Biochemist: The starting design is a 66-residue minibinder against the Ku domain of the non-homologous end joining protein Ku from Heliobacterium modesticaldum.

Target: ISFGLVHIPIKLFAATEEKDVRFHLLHKECHNPIQYQKRCPYCDREVTPEEIVKGFEYDKGRYVIITQEELEGLAPEGSRSIDIQSFVALKEIDPIFFVKTYYLSPDQHGQKAYALLRNALRETDRLALARVILRTKEALVALRVYGKGLAMHTMLYPEEIRSMEPL

Starting binder: GKSESETIRLKITPENLKEFMEMVKVVIKVLKKNGDPDGYHFAKDMYKRLKILRKIAKYLEYLKNQ

Here is the predicted structure of the unmutated complex.
């Protein structure tokens, strides 16, 4: 049993939403929206959404069917956490690595500890690098002061950024 | 509920306790200067707790390495 871990109960809220302009594809003659129909070329017929399953290709042309229940079961229950790996100076993190942003709020009984963490980051000009499991996948995240609270940014790994040199 | 965000635990691990304690010392000085007695007392209490937790973590690490 591990002693010495500081746990701050929090809740996450998505901070951004997609506001892209989206065009609907219309039939030129009647100006009605068109539909895409999914077709199985092997069975030579249209398939309904209920007839479609997810497969992971483990070898060329070979699939393992994965159900939605199996995908949801990969996330550990009752063990969701954001594990701080290090505290780093704000200037060390390039914003190009940021992908999605969430706001953190304190949950019941965590208000003072949350405020202390926020103040610690603010007064030392640092952010916290952490790991979290979101749904079924581990993500690297940055926790930083934002306004009166904390924001969490999901991040790309450095190898996911194209080099500028060949451009 | 799936429509509500679940409570998530934000963890500061034993490896980061020393560094976090130094950051808290900075906050304590600021809170004393600003006259925020509730924040000041909580930060001082937290610092004391972190110090104890760090000692315990060191003992557990020592025992693991026996």
């Amino acid at each position: 049993i591990s002693f010495g871990l500081v746990h701050i109960p929090i809740k996450l809220f998505a901070a951004t939403e997609e506001k892209d302009v989206r065009f609907h594809l219309l039939h030129k003659e009647c100006h009605n929206p068109i539909q895409y129909q999914k077709r199985c070329p092997y069975c030579d017929r249209e398939v309904t959404p209920e007839e479609i399953v997810k497969g992971f290709e483990y070898d060329k042309g070979r699939y393992v069917i994965i159900t939605q229940e199996e995908l949801e079961g990969l996330a550990p229950e009752g063990s969701r956490s954001i594990d701080i790996q290090s505290f780093v100076a704000l200037k060390e993190i390039d914003p190009i690595f940021f992908v999605k942003t969430y706001y953190l709020s304190p949950d019941q009984h965590g208000q003072k500890a949350y405020a202390l963490l926020r103040n610690a980051l603010r007064e030392t000009d640092r952010l916290a690098l952490a790991r979290v499991i979101l749904r079924t996948k581990e993500a690297l995240v940055a926790l930083r002061v934002y306004g009166k609270g904390l924001a969490m940014h999901t991040m790309l790994y450095p190898e996911e950024i194209r080099s500028m040199e060949p451009l | 509920g799936k429509s509500e965000s679940e409570t998530i635990r934000l963890k500061i691990t034993p490896e980061n306790l020393k560094e976090f304690m130094e950051m808290v010392k900075v906050v304590i000085k600021v809170l004393k200067k600003n006259g925020d007695p509730d924040g000041y007392h909580f930060a001082k209490d937290m610092y004391k707790r972190l110090k104890i937790l760090r000692k315990i973590a060191k003992y557990l690490e020592y025992l693991k390495n026996q």

How does it sit?

Structural biologist: The structures and outcomes here are all computed predictions, untested by experiment. The binder's strand pairs with two target strands, around I10 and I82. Its first helix lies against target F87 and the helix spanning L116 to T124, while its second reaches target K112, L116 and F3. This is our baseline until a better design replaces it.

Biochemist: In the binder, do E to I at position 19, V to S at 26 and L to I at 50 undermine the baseline?

Structural biologist: Yes, predicted binding falls. In the first helix, I19 still touches target F87 but cannot keep the salt bridge to R126, and S26 only grazes target T124, where valine packed. New contacts from I50 to target L5 and V6 apparently don't compensate.

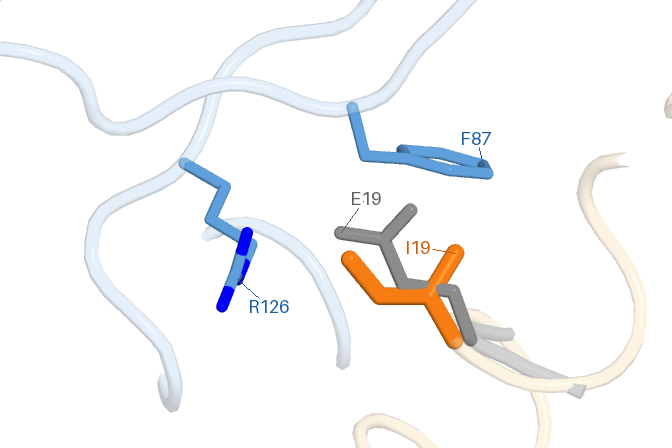
E to I at position 19 beside target F87 and R126, with the old side chain gray, the new one orange and target residues blue. Here and below, any dashes link polar atoms that lie close in one sampled model; a bond that most other predictions lack is treated as absent in the text.

Biochemist: Do E to A at position 4, E to F at 6 and L to I at 53 compromise recognition?

Structural biologist: No, predicted recognition improves greatly, and all three carry forward. Binder E6 formed a salt bridge with target R80. Now the pose shifts, and F6 settles among target I10, L12, I82 and V132, roughly where binder I8 sat. A4 gains backbone pairing with target L12, and I53 reaches target F3. Burying a ring in that hydrophobic patch plausibly helps, though its contribution isn't isolated.

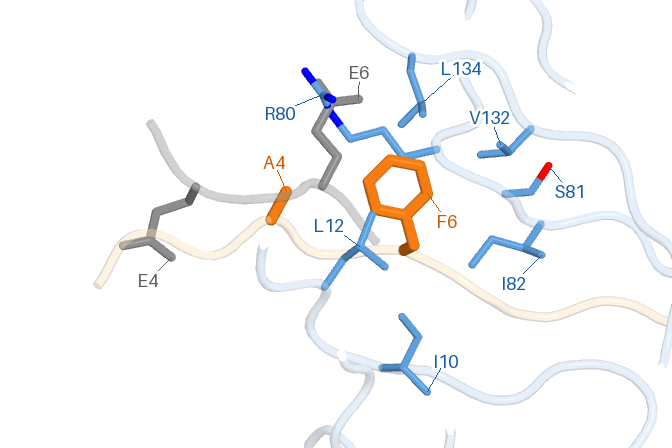
E to F at position 6 and E to A at 4 near target I10, L12 and I82, with the old binder overlaid on the new pose.

Biochemist: Do I to A at position 12 and G to D at 39 confer improved recognition?

Structural biologist: Yes, slightly, in the prediction, making this the baseline. Loop position 12 trades contact with target V6 for F3. In the second helix, where glycine had no lasting contact, D39 forms a salt bridge with target K112, which may account for the gain.

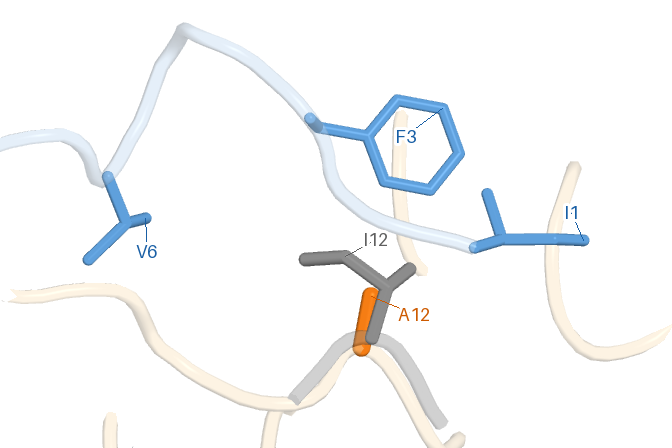
I to A at position 12, with target I1, F3 and V6.

Biochemist: Should I prioritize V to I at position 24 when choosing binders to make?

Structural biologist: No particular reason; predicted binding is about the same, so valine stays. Either side chain rests on target L116 from the first helix, and the extra carbon seems to add little.

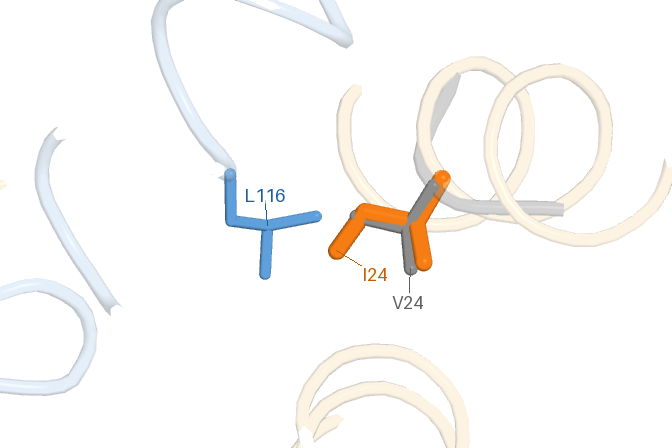
V to I at position 24, beside target L116.

Biochemist: With F to M at position 6 and L to F at 10, would the binder hold on more firmly?

Structural biologist: No, less firmly, as modelled. M6 touches the same target residues as phenylalanine, and F10 keeps leucine's neighbours while adding backbone pairing with target V6. The contacts don't explain the decline, though flexible methionine may fill the patch less well than a ring.

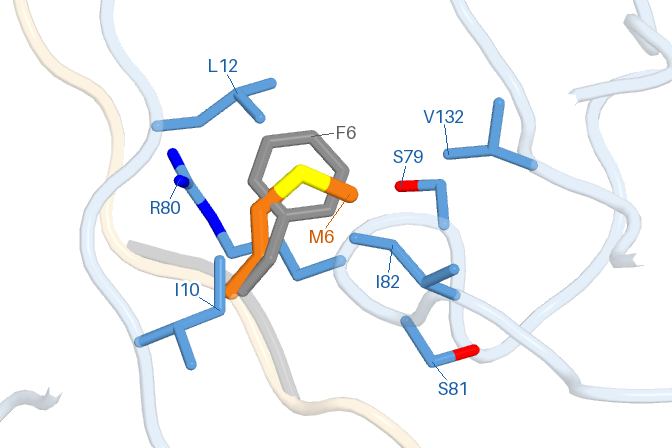
F to M at position 6, among target I10, L12, I82 and V132.

Biochemist: How would you classify the effect of I to E at position 8, R to E at 9 and I to L at 53?

Structural biologist: Predicted binding is greatly decreased. Binder I8 points from the strand into a hydrophobic pocket, and glutamate there loses target I84, L117 and L143. E9 loses target H7, while position 53 keeps target L5. Burying a charge is the likeliest cost.

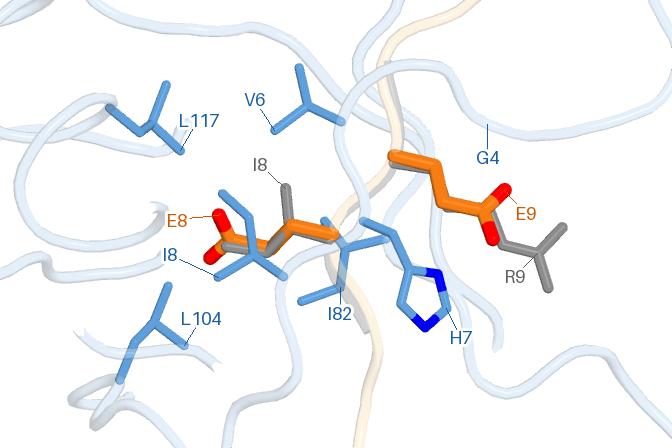
I to E at position 8 and R to E at 9, with target H7, I8, I82 and L117.

Biochemist: Do F to M at position 6, I to W at 8 and R to Q at 49 undermine what the baseline does well?

Structural biologist: Yes, severely, by prediction. M6 loses target S81, I82 and V132, W8 loses target I10, I82 and L143, and Q49 gives up a faint touch on target L5. Backbone pairing also disappears at binder positions 4 and 8, suggesting that tryptophan's bulk unseats the strand.

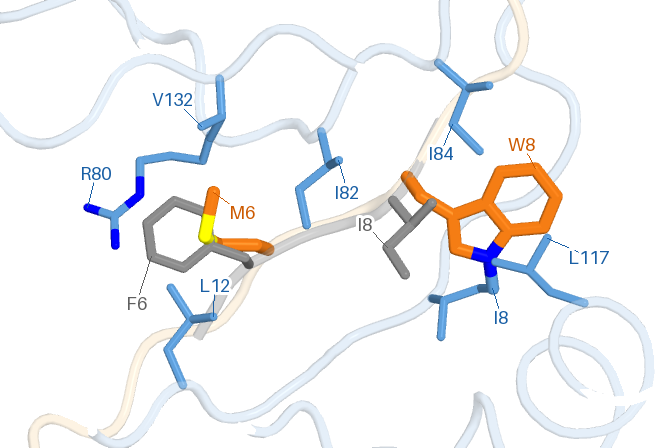
F to M at position 6 and I to W at 8, with target L12, I82, I84 and L117.

Biochemist: Does L to E at position 60 compromise recognition?

Structural biologist: No, predicted recognition improves slightly, and E60 joins the baseline. Leucine had no stable partner, whereas glutamate, late in the second helix, touches target I1. A polar residue may also suit this peripheral site better.

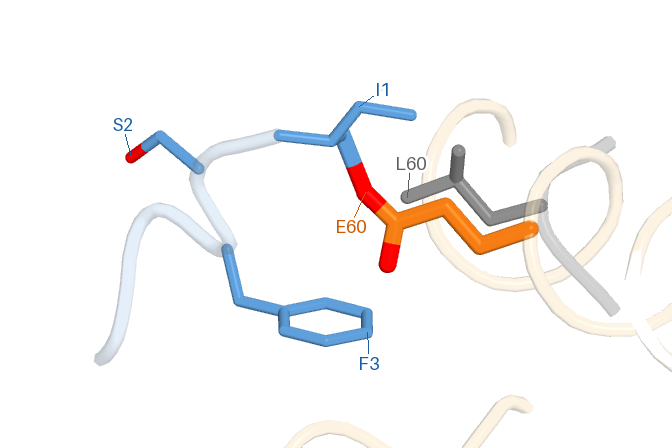
L to E at position 60, near target I1, S2 and F3.

Biochemist: Do F to W at position 6, T to S at 7 and F to I at 42 improve recognition?

Structural biologist: No, predicted recognition worsens sharply. W6 and S7 retain the strand's contacts and even add to them. In the second helix, however, I42 loses target A113 and L116, and binder V27 also loses target L116. Uncovering that helix may be the cost, but I can't separate the substitutions.

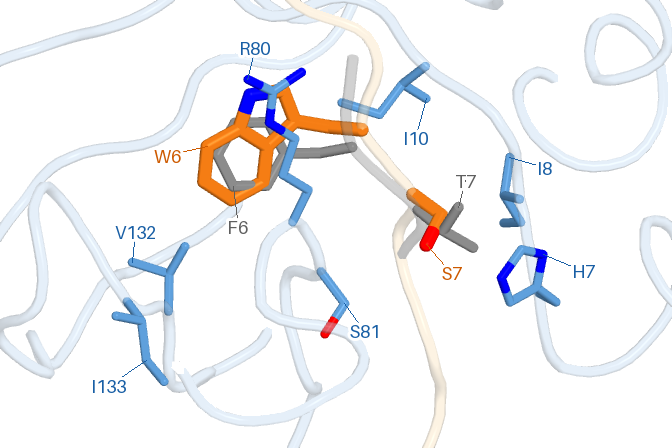
F to W at position 6 and T to S at 7, with target H7, I10, R80 and V132.

Biochemist: Should I prioritize V to R at position 26?

Structural biologist: No, predicted binding falls slightly. Arginine keeps valine's contact with target T124 and adds a hydrogen bond to the backbone of target E123. That bond may not repay the cost of pinning down a long, charged side chain.

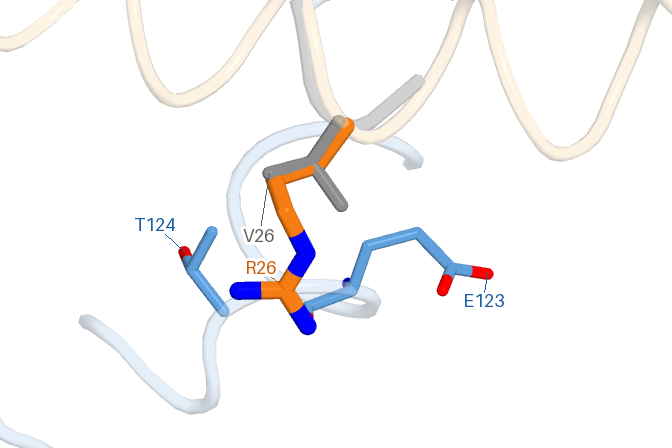
V to R at position 26, beside target E123 and T124.

Biochemist: Would I to M at position 8, N to L at 16 and V to N at 30 give a firmer hold?

Structural biologist: No, the modelled hold is about as firm, so the baseline stands. M8 occupies much the same pocket, suggesting that a flexible hydrophobic chain fits. L16 trades a hydrogen bond to target Q85 for packing, and N30 adds one to target E123. Salt bridges to target K112 and R126 disappear, so gains and losses may cancel.

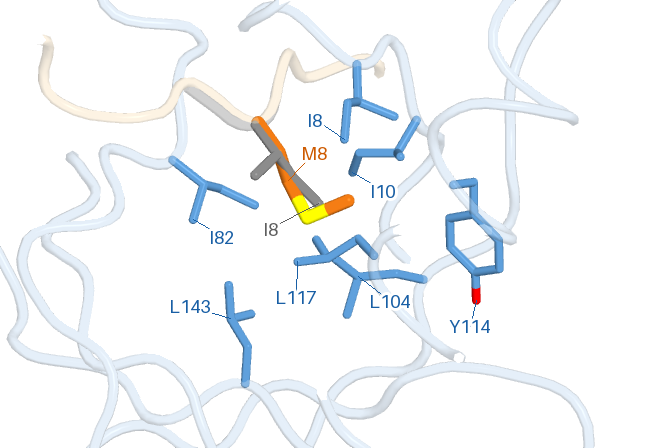
I to M at position 8, among target I10, I82, L104 and L117.

Biochemist: How would you classify R to E at position 9, K to V at 11 and E to H at 60?

Structural biologist: Essentially unchanged in predicted binding, so none is kept. E9 replaces a salt bridge to target D83 with a like-charge approach, V11 adds packing on target D83 and I84, and position 60 moves from target I1 to F3. Positions 9 and 11 keep their backbone pairing, which may matter more than their side chains.

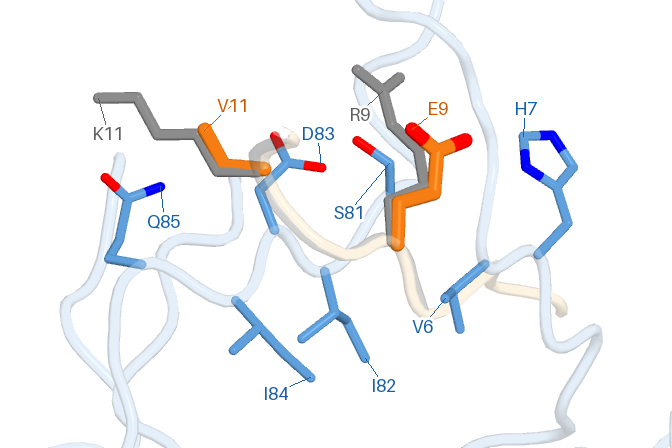
R to E at position 9 and K to V at 11, with target H7, D83 and I84.

Biochemist: Do F to E at position 6 and I to E at 8 undermine the baseline?

Structural biologist: Yes, predicted binding drops steeply. No reliable pose emerges, so I can't describe new contacts. Both original side chains sat among hydrophobic target residues, including I10 and I82, where carboxylates would presumably be costly to bury.

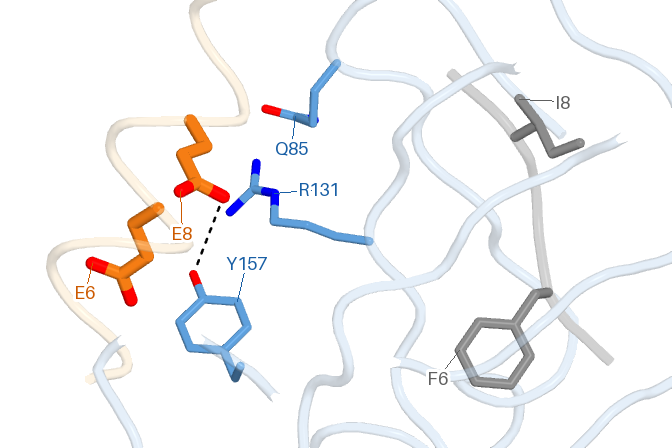
F to E at position 6 and I to E at 8, with target Q85, R131 and Y157 and the old binder overlaid on the new pose.

Biochemist: Do F to D at position 6 and I to M at 56 compromise recognition?

Structural biologist: Yes, predicted recognition suffers. D6 gains a salt bridge to target R80 but loses the ring's contacts with target L12, I82 and V132. Position 56 has no persistent contact either way, so the lost packing is the likelier cause.

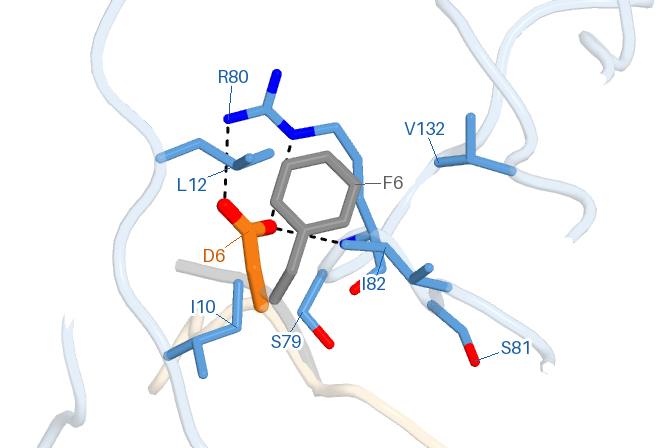
F to D at position 6, with target L12, R80, I82 and V132.

Biochemist: Does A to Y at position 4 confer improved recognition?

Structural biologist: No, predicted recognition is about the same, and alanine stays. Both pair with target L12 through the backbone, which apparently gains nothing from a larger side chain.

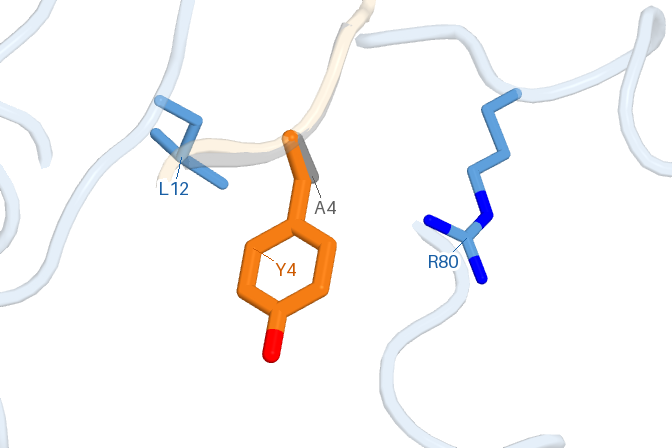
A to Y at position 4, near target L12 and R80.

Biochemist: Should I prioritize A to E at position 4, I to E at 8 and K to T at 11?

Structural biologist: No, expected binding falls a long way. E4 gains a salt bridge to target R80 and T11 a hydrogen bond to target Q85, but E8 loses target I84, L117 and L143. The polar additions seem unable to offset a charge in that pocket.

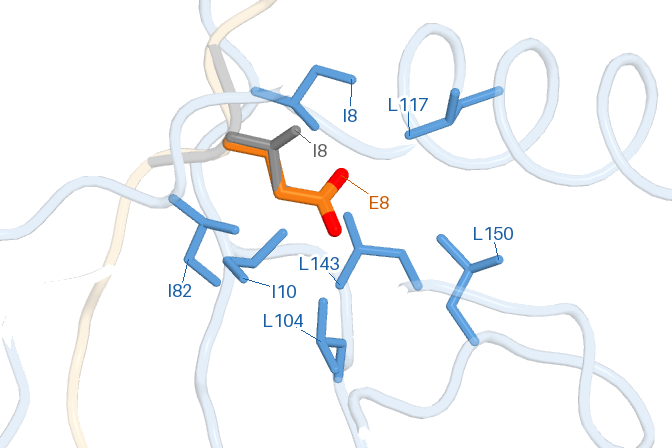
I to E at position 8, among target I10, I82, L117 and L143.

Biochemist: With I to V at position 8, R to I at 9 and N to Y at 16, would it hold more firmly?

Structural biologist: No, far less firmly, as modelled. The shorter V8 no longer reaches target L104, L117 or L143, and I9 loses the salt bridge to target D83. Y16 adds packing on target Q85 and S86, while binder E19 loses target F87 and R126. An underfilled pocket is one of several plausible causes.

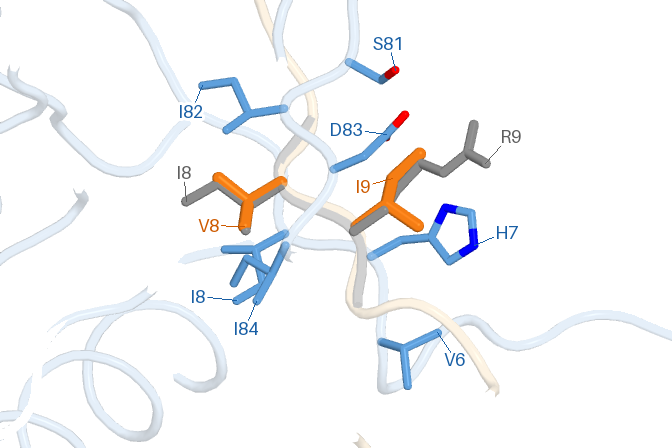
I to V at position 8 and R to I at 9, with target I8, I82, D83 and I84.

Biochemist: Which design comes out best overall?

Structural biologist: The one carrying A4, F6, A12, D39, I53 and E60, which is predicted to bind far better than the start, with a confidently modelled interface.

Its sequence: GKSASFTIRLKATPENLKEFMEMVKVVIKVLKKNGDPDDYHFAKDMYKRLKIIRKIAKYEEYLKNQ

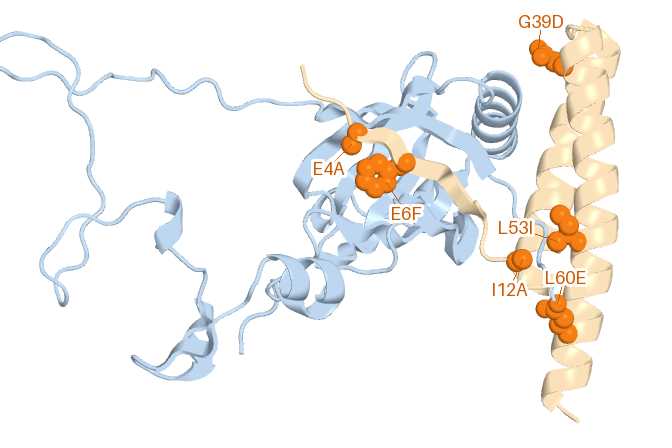
The whole final complex, with the target pale blue, the binder pale orange and side chains that differ from the start as orange spheres.

Biochemist: So what does this target want from a binder?

Structural biologist: The predictions favor a strand that pairs with both target strands and carries two hydrophobic anchors: phenylalanine at position 6 and isoleucine, or perhaps methionine, at 8. Designs with an acid at either fare worse, as do those with methionine or tryptophan at 6, or valine or tryptophan at 8, though always alongside other substitutions. Positions 4, 9 and 11 pair through the backbone and seem more tolerant.

On the helices, the favored design covers target F87 and the L116 to T124 surface with hydrophobic F20, M23, V24, V26, V27 and F42, and arginine at 26 is better avoided. Charge appears to belong at the rim, with binder E19 facing target R126 and binder D39 facing target K112.